Student: What is the starting design, and how does it sit on its target?

The target is a TlpA family protein disulfide reductase from Neolewinella litorea: MVFVNFWAEWCPPCLAEMPGIDRLYRDFADDERVAFLLVNVDADFRKGREWVERRGFAFPIYHLRGPLPGELEATSLPTTYVLGPAGEVLLVHRGMADYDTREFRERLDHLADEVAGAR

The binder is a nanobody, numbered sequentially like the target: QVQLVESGGGLVQAGGSLRLSCAASRRLFRFYNMAWFRQAPGKEREFVAKISSSGSSTTYGDSVKGRFTISRDNAEYLVYLQMDSLKPEDTAVYYCAASVHLDAPSAAEEYNYWGQGTQVTVSS

Tutor: In CDR3, Val100 rests against target Val89 and Leu90, His101 against target Val92, and Leu102 against target His93 and Phe104. The backbones of Val100 and Leu102 hydrogen-bond to that of Val92, on a target strand. CDR1 meets a target helix: Arg27 and Leu28 contact its Glu114, and Phe31 covers its Arg107, His110 and Leu111. These structures and all effects on binding are computed estimates, not measurements. Each mutant is compared with the template, the best design so far.

Student: Is binding up, down or flat after asparagine 112 to glutamine?

Tutor: Flat, in the prediction. Neither side chain at this CDR3 position keeps contact with the target, so the template stays.

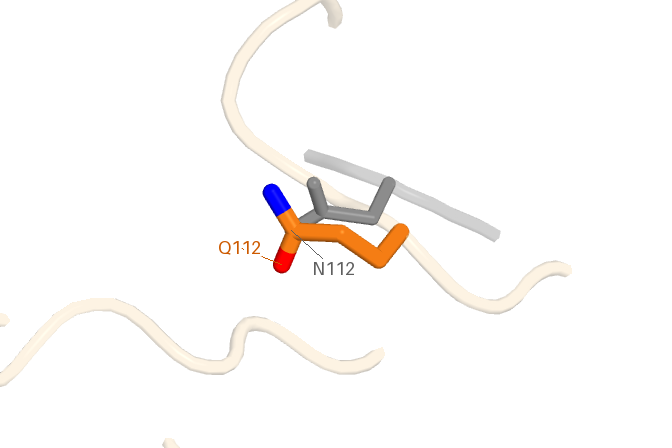
Asparagine 112 to glutamine, with old side chains gray, new ones orange and target residues blue, though none is near enough to draw here. These views use one predicted model apiece and draw its polar contacts as dashes; a bond that most other predictions lack is treated as absent in the text.

Student: Is leucine 28 to asparagine, with leucine 102 to tyrosine, a gain, a loss or neutral?

Tutor: A large predicted loss. The leucines lay against target Glu114 and against target His93 and Phe104, respectively, and the mutant has no reliable placement. Added polarity at 28 or bulk at 102 could be responsible.

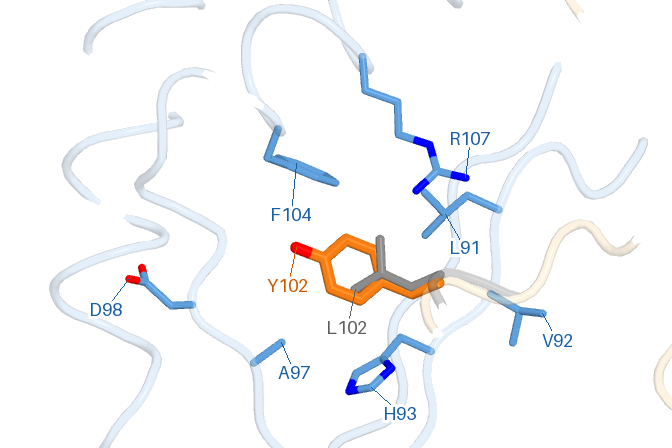
Leucine 102 to tyrosine, among target Val92, His93, Phe104 and Arg107.

Student: Does leucine 102 to isoleucine, with glutamate 110 to isoleucine, bind worse than the template?

Tutor: Yes, it is predicted to be far worse, with no dependable binding position. Binder Glu110 only grazed target Arg94, whereas Leu102 paired with the target strand. Branching beside the backbone may disturb that pairing, but neither mutation is isolated.

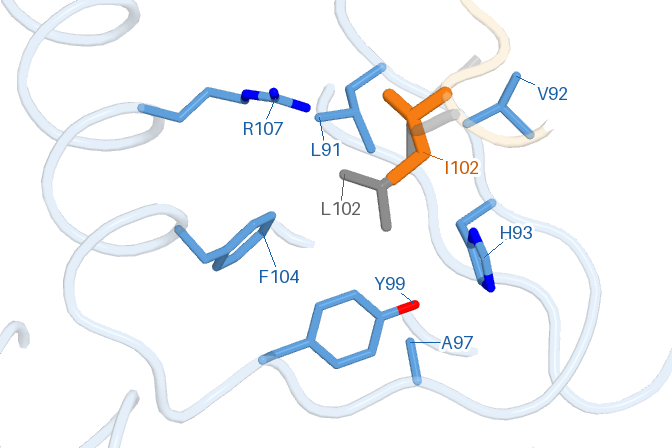
Leucine 102 to isoleucine, near target Val92, His93 and Phe104.

Student: Does leucine 28 to phenylalanine weaken or strengthen binding?

Tutor: It strengthens predicted binding and enters the template. Leucine touched only target Glu114. The ring also reaches target Leu90 and Val115, and a backbone hydrogen bond forms with Glu114. The larger side chain probably buries more of this hydrophobic patch.

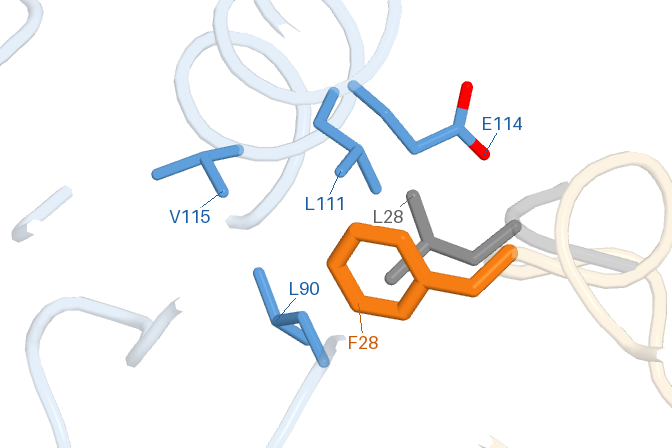
Leucine 28 to phenylalanine, with target Leu90, Leu111, Glu114 and Val115.

Student: Which way does binding go after tyrosine 32 to leucine with histidine 101 to asparagine?

Tutor: Up, in the model, and both are kept. Position 32 in CDR1 makes no lasting target contact either way. His101 leaned on target Val92, while Asn101 merely brushes it and target Arg107. The contacts don't explain the gain or assign it to either mutation.

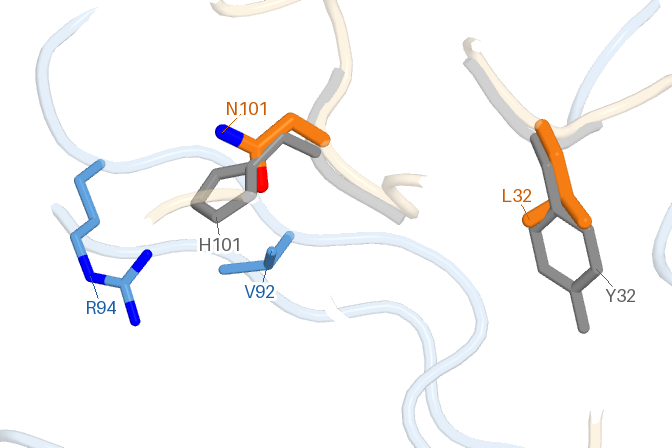
Histidine 101 to asparagine and tyrosine 32 to leucine, with target Val92 and Arg94.

Student: How would you label arginine 30 to histidine?

Tutor: A predicted loss. In this template, Arg30 of CDR1 lies against target His110 and forms a salt bridge with target Glu114. Histidine, shorter and mostly uncharged, does neither, and Phe28 loses contact with target Leu111. Those losses probably account for it.

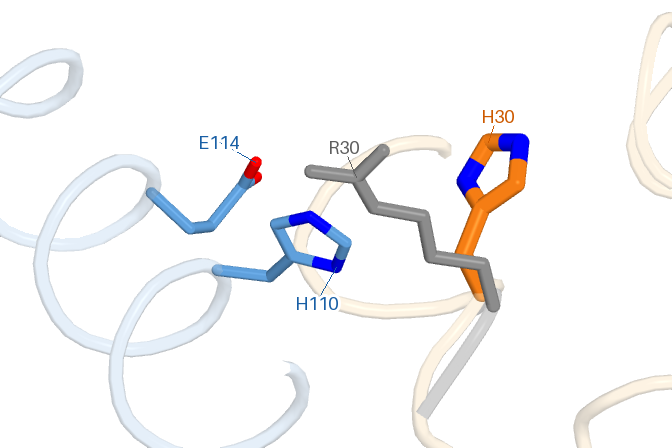
Arginine 30 to histidine, beside target His110 and Glu114.

Student: Is phenylalanine 28 to leucine, with asparagine 101 to leucine, worse than the template?

Tutor: Yes, far worse, as computed. Leu28 retains target Leu90 and Glu114 but gives up Leu111, Val115 and the backbone hydrogen bond. Leu101 only skims the target, and binder Ser53 newly meets target Arg107. This fits the earlier preference for a ring at 28, though 101 may contribute.

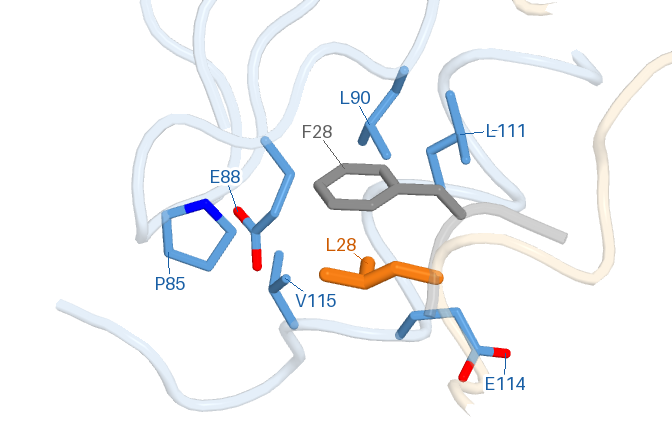
Phenylalanine 28 to leucine, the old binder overlaid on the new pose, with target Leu90, Leu111, Glu114 and Val115.

Student: Does arginine 30 to glutamine, with valine 100 to phenylalanine, strengthen or weaken binding?

Tutor: It greatly weakens predicted binding, leaving no trustworthy pose. Glutamine lacks the charge that paired with target Glu114, and a ring may crowd the spot where Val100 meets target Leu90 and Val92. Either could be the cause.

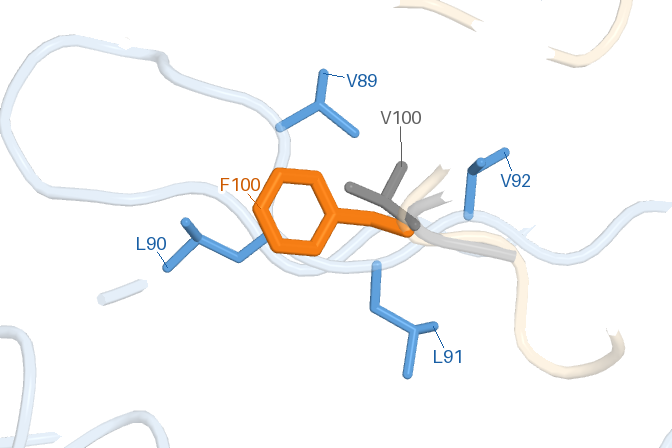
Valine 100 to phenylalanine, along target Val89, Leu90, Leu91 and Val92.

Student: Up, down or flat for valine 100 to lysine?

Tutor: Far down, in the prediction, and the nanobody finds no convincing position. A long, charged side chain probably suits the hydrophobic surface around target Leu90 poorly.

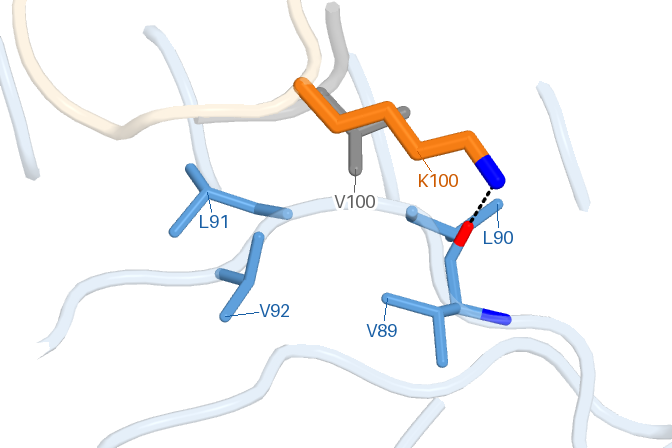
Valine 100 to lysine, beside target Leu90 and Val92.

Student: Gain, loss or neutral for phenylalanine 31 to threonine?

Tutor: A predicted gain, so this mutant becomes the template. Threonine keeps the backbone hydrogen bond to target Arg107 and the contacts with target His110 and Leu111, while trading packing on Glu114 for Arg107. Binder Asn101 also gains a backbone hydrogen bond to Arg107. A smaller residue may let both loops settle around that arginine.

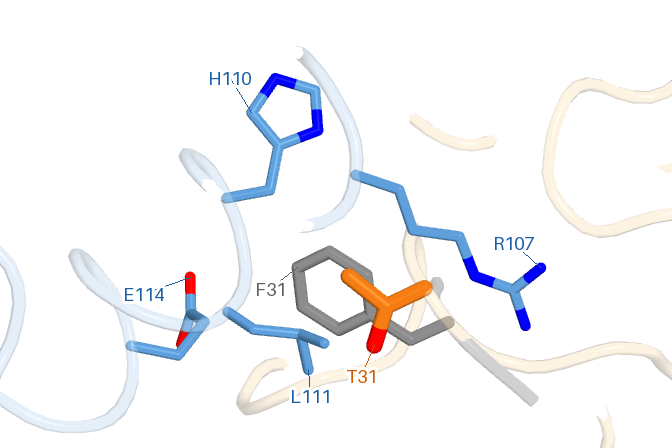
Phenylalanine 31 to threonine, against target Arg107, His110, Leu111 and Glu114.

Student: Is serine 56 to glycine any worse than the template?

Tutor: No, it is expected to be equivalent, and isn't kept. This CDR2 position has no stable target contact before or after.

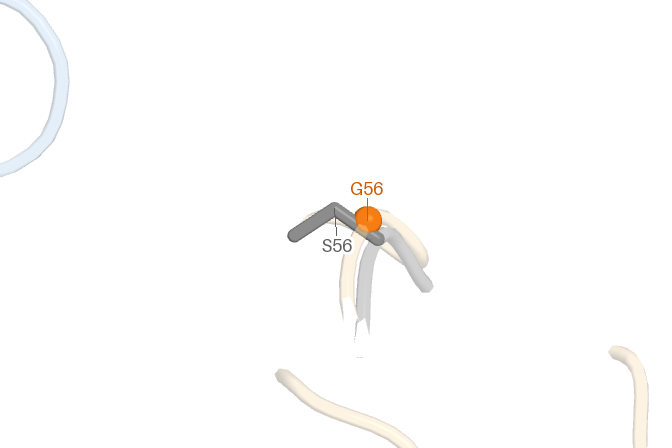
Serine 56 to glycine, with no target residue near enough to draw.

Student: Does serine 53 to aspartate weaken or strengthen binding?

Tutor: Neither; predicted binding is steady, and the template stays. This CDR2 serine grazed target Arg107, and aspartate makes a salt bridge with it. However, it also approaches the negative target Glu103, and binder Arg27 stops packing against target Glu114. The effects may cancel.

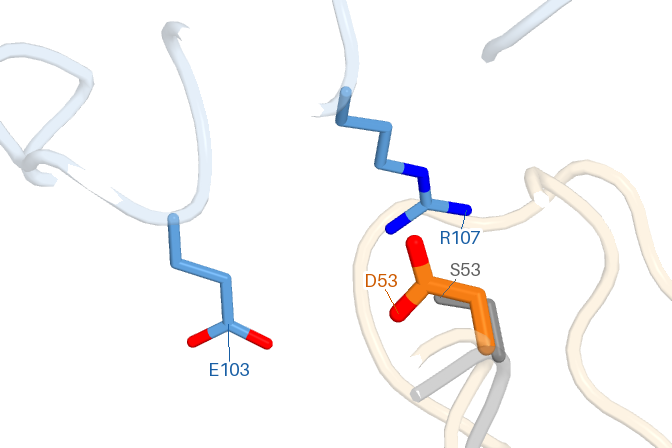
Serine 53 to aspartate, near target Glu103 and Arg107.

Student: Where does binding go after valine 100 to threonine?

Tutor: Sharply down, in the model, although contact with target Leu90 and backbone pairing with target Val92 both persist. Threonine has nearly valine's shape, with a hydroxyl replacing a methyl. Burying that polar group is probably costly, which agrees with the lysine result.

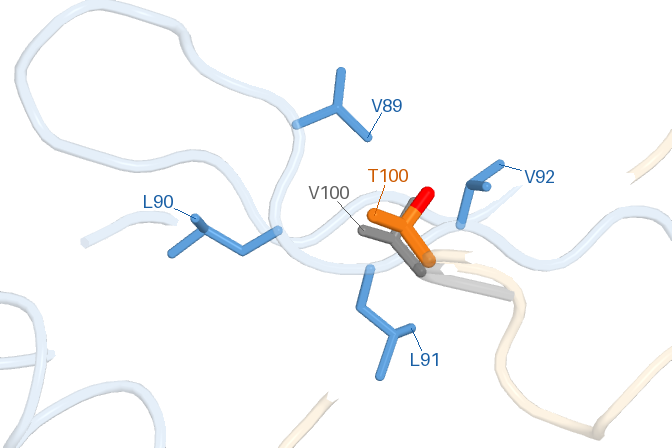
Valine 100 to threonine, beside target Leu90 and Val92.

Student: Which label fits aspartate 103 to valine?

Tutor: Neutral, as predicted, so it isn't adopted. This CDR3 aspartate scarcely reached target His93, and valine holds no contact, so little seems at stake.

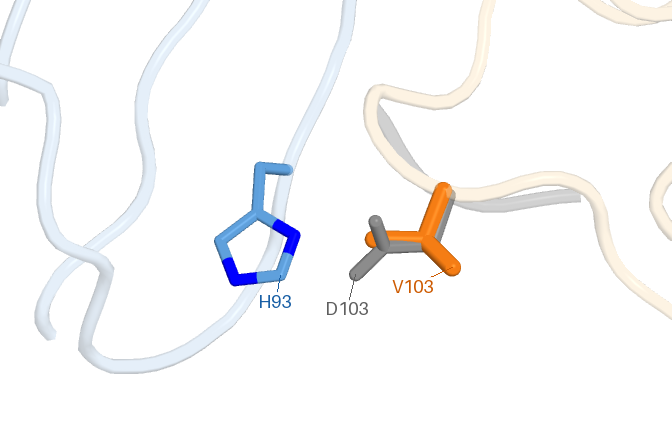
Aspartate 103 to valine, near target His93.

Student: Is arginine 30 to leucine worse than the template?

Tutor: No, it is computed to be about equal, and arginine stays. Leucine loses the contact with target His110. In this template Arg30 already lacks its salt bridge to target Glu114, which may explain why replacing it costs less than histidine did.

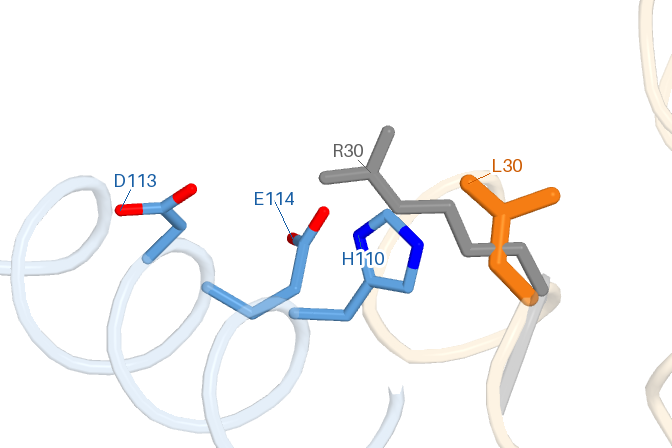
Arginine 30 to leucine, near target His110, Asp113 and Glu114.

Student: Does threonine 31 to leucine strengthen or weaken binding?

Tutor: It greatly weakens predicted binding. Like phenylalanine earlier, leucine keeps the backbone bond to target Arg107 but packs against target Glu114 instead of Arg107. Binder Arg27 leaves Glu114 for a salt bridge with target Glu88, and Arg30 loses target His110. The extra bulk seems to displace CDR1.

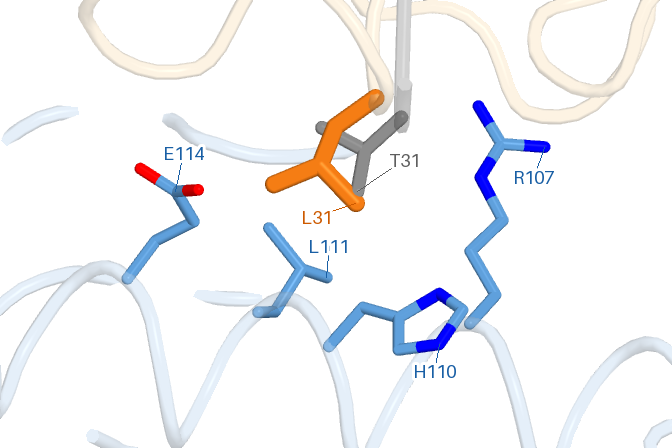
Threonine 31 to leucine, with target Arg107, His110, Leu111 and Glu114.

Student: Which design is best overall?

Tutor: The template carrying Phe28, Thr31, Leu32 and Asn101. It is predicted to bind far better than the start, with moderate confidence in the interface.

Its sequence is: QVQLVESGGGLVQAGGSLRLSCAASRRFFRTLNMAWFRQAPGKEREFVAKISSSGSSTTYGDSVKGRFTISRDNAEYLVYLQMDSLKPEDTAVYYCAASVNLDAPSAAEEYNYWGQGTQVTVSS

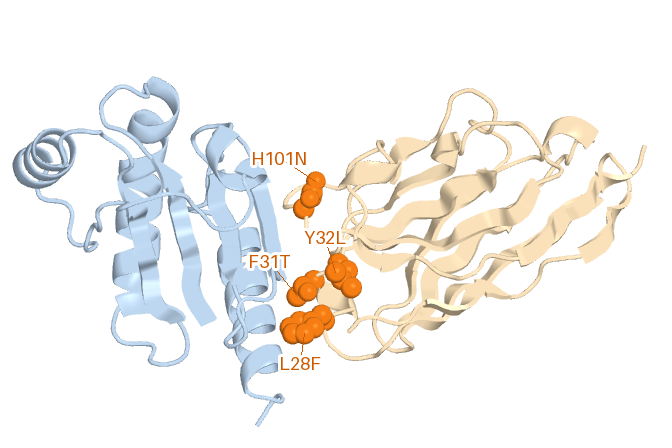
The final complex, target pale blue and binder pale orange, with side chains that differ from the start as orange spheres.

Student: What does this target want from a binder?

Tutor: The predictions favor CDR3 backbone pairing with target Val92, with a compact hydrophobic valine at 100 and probably leucine at 102, which was never changed alone. In CDR1 they favor an aromatic ring at 28, against target Leu90, Leu111 and Val115, and a small residue such as threonine at 31. Target Arg107 hydrogen-bonds to the binder backbone at 31, 101 and 102, while binder Arg27 holds target Glu114.

They disfavor polar or charged side chains at 100, bulk at 31, and replacing Arg30 where it makes a salt bridge. The substitutions tried at binder positions 53, 56, 103 and 112 offer no predicted advantage.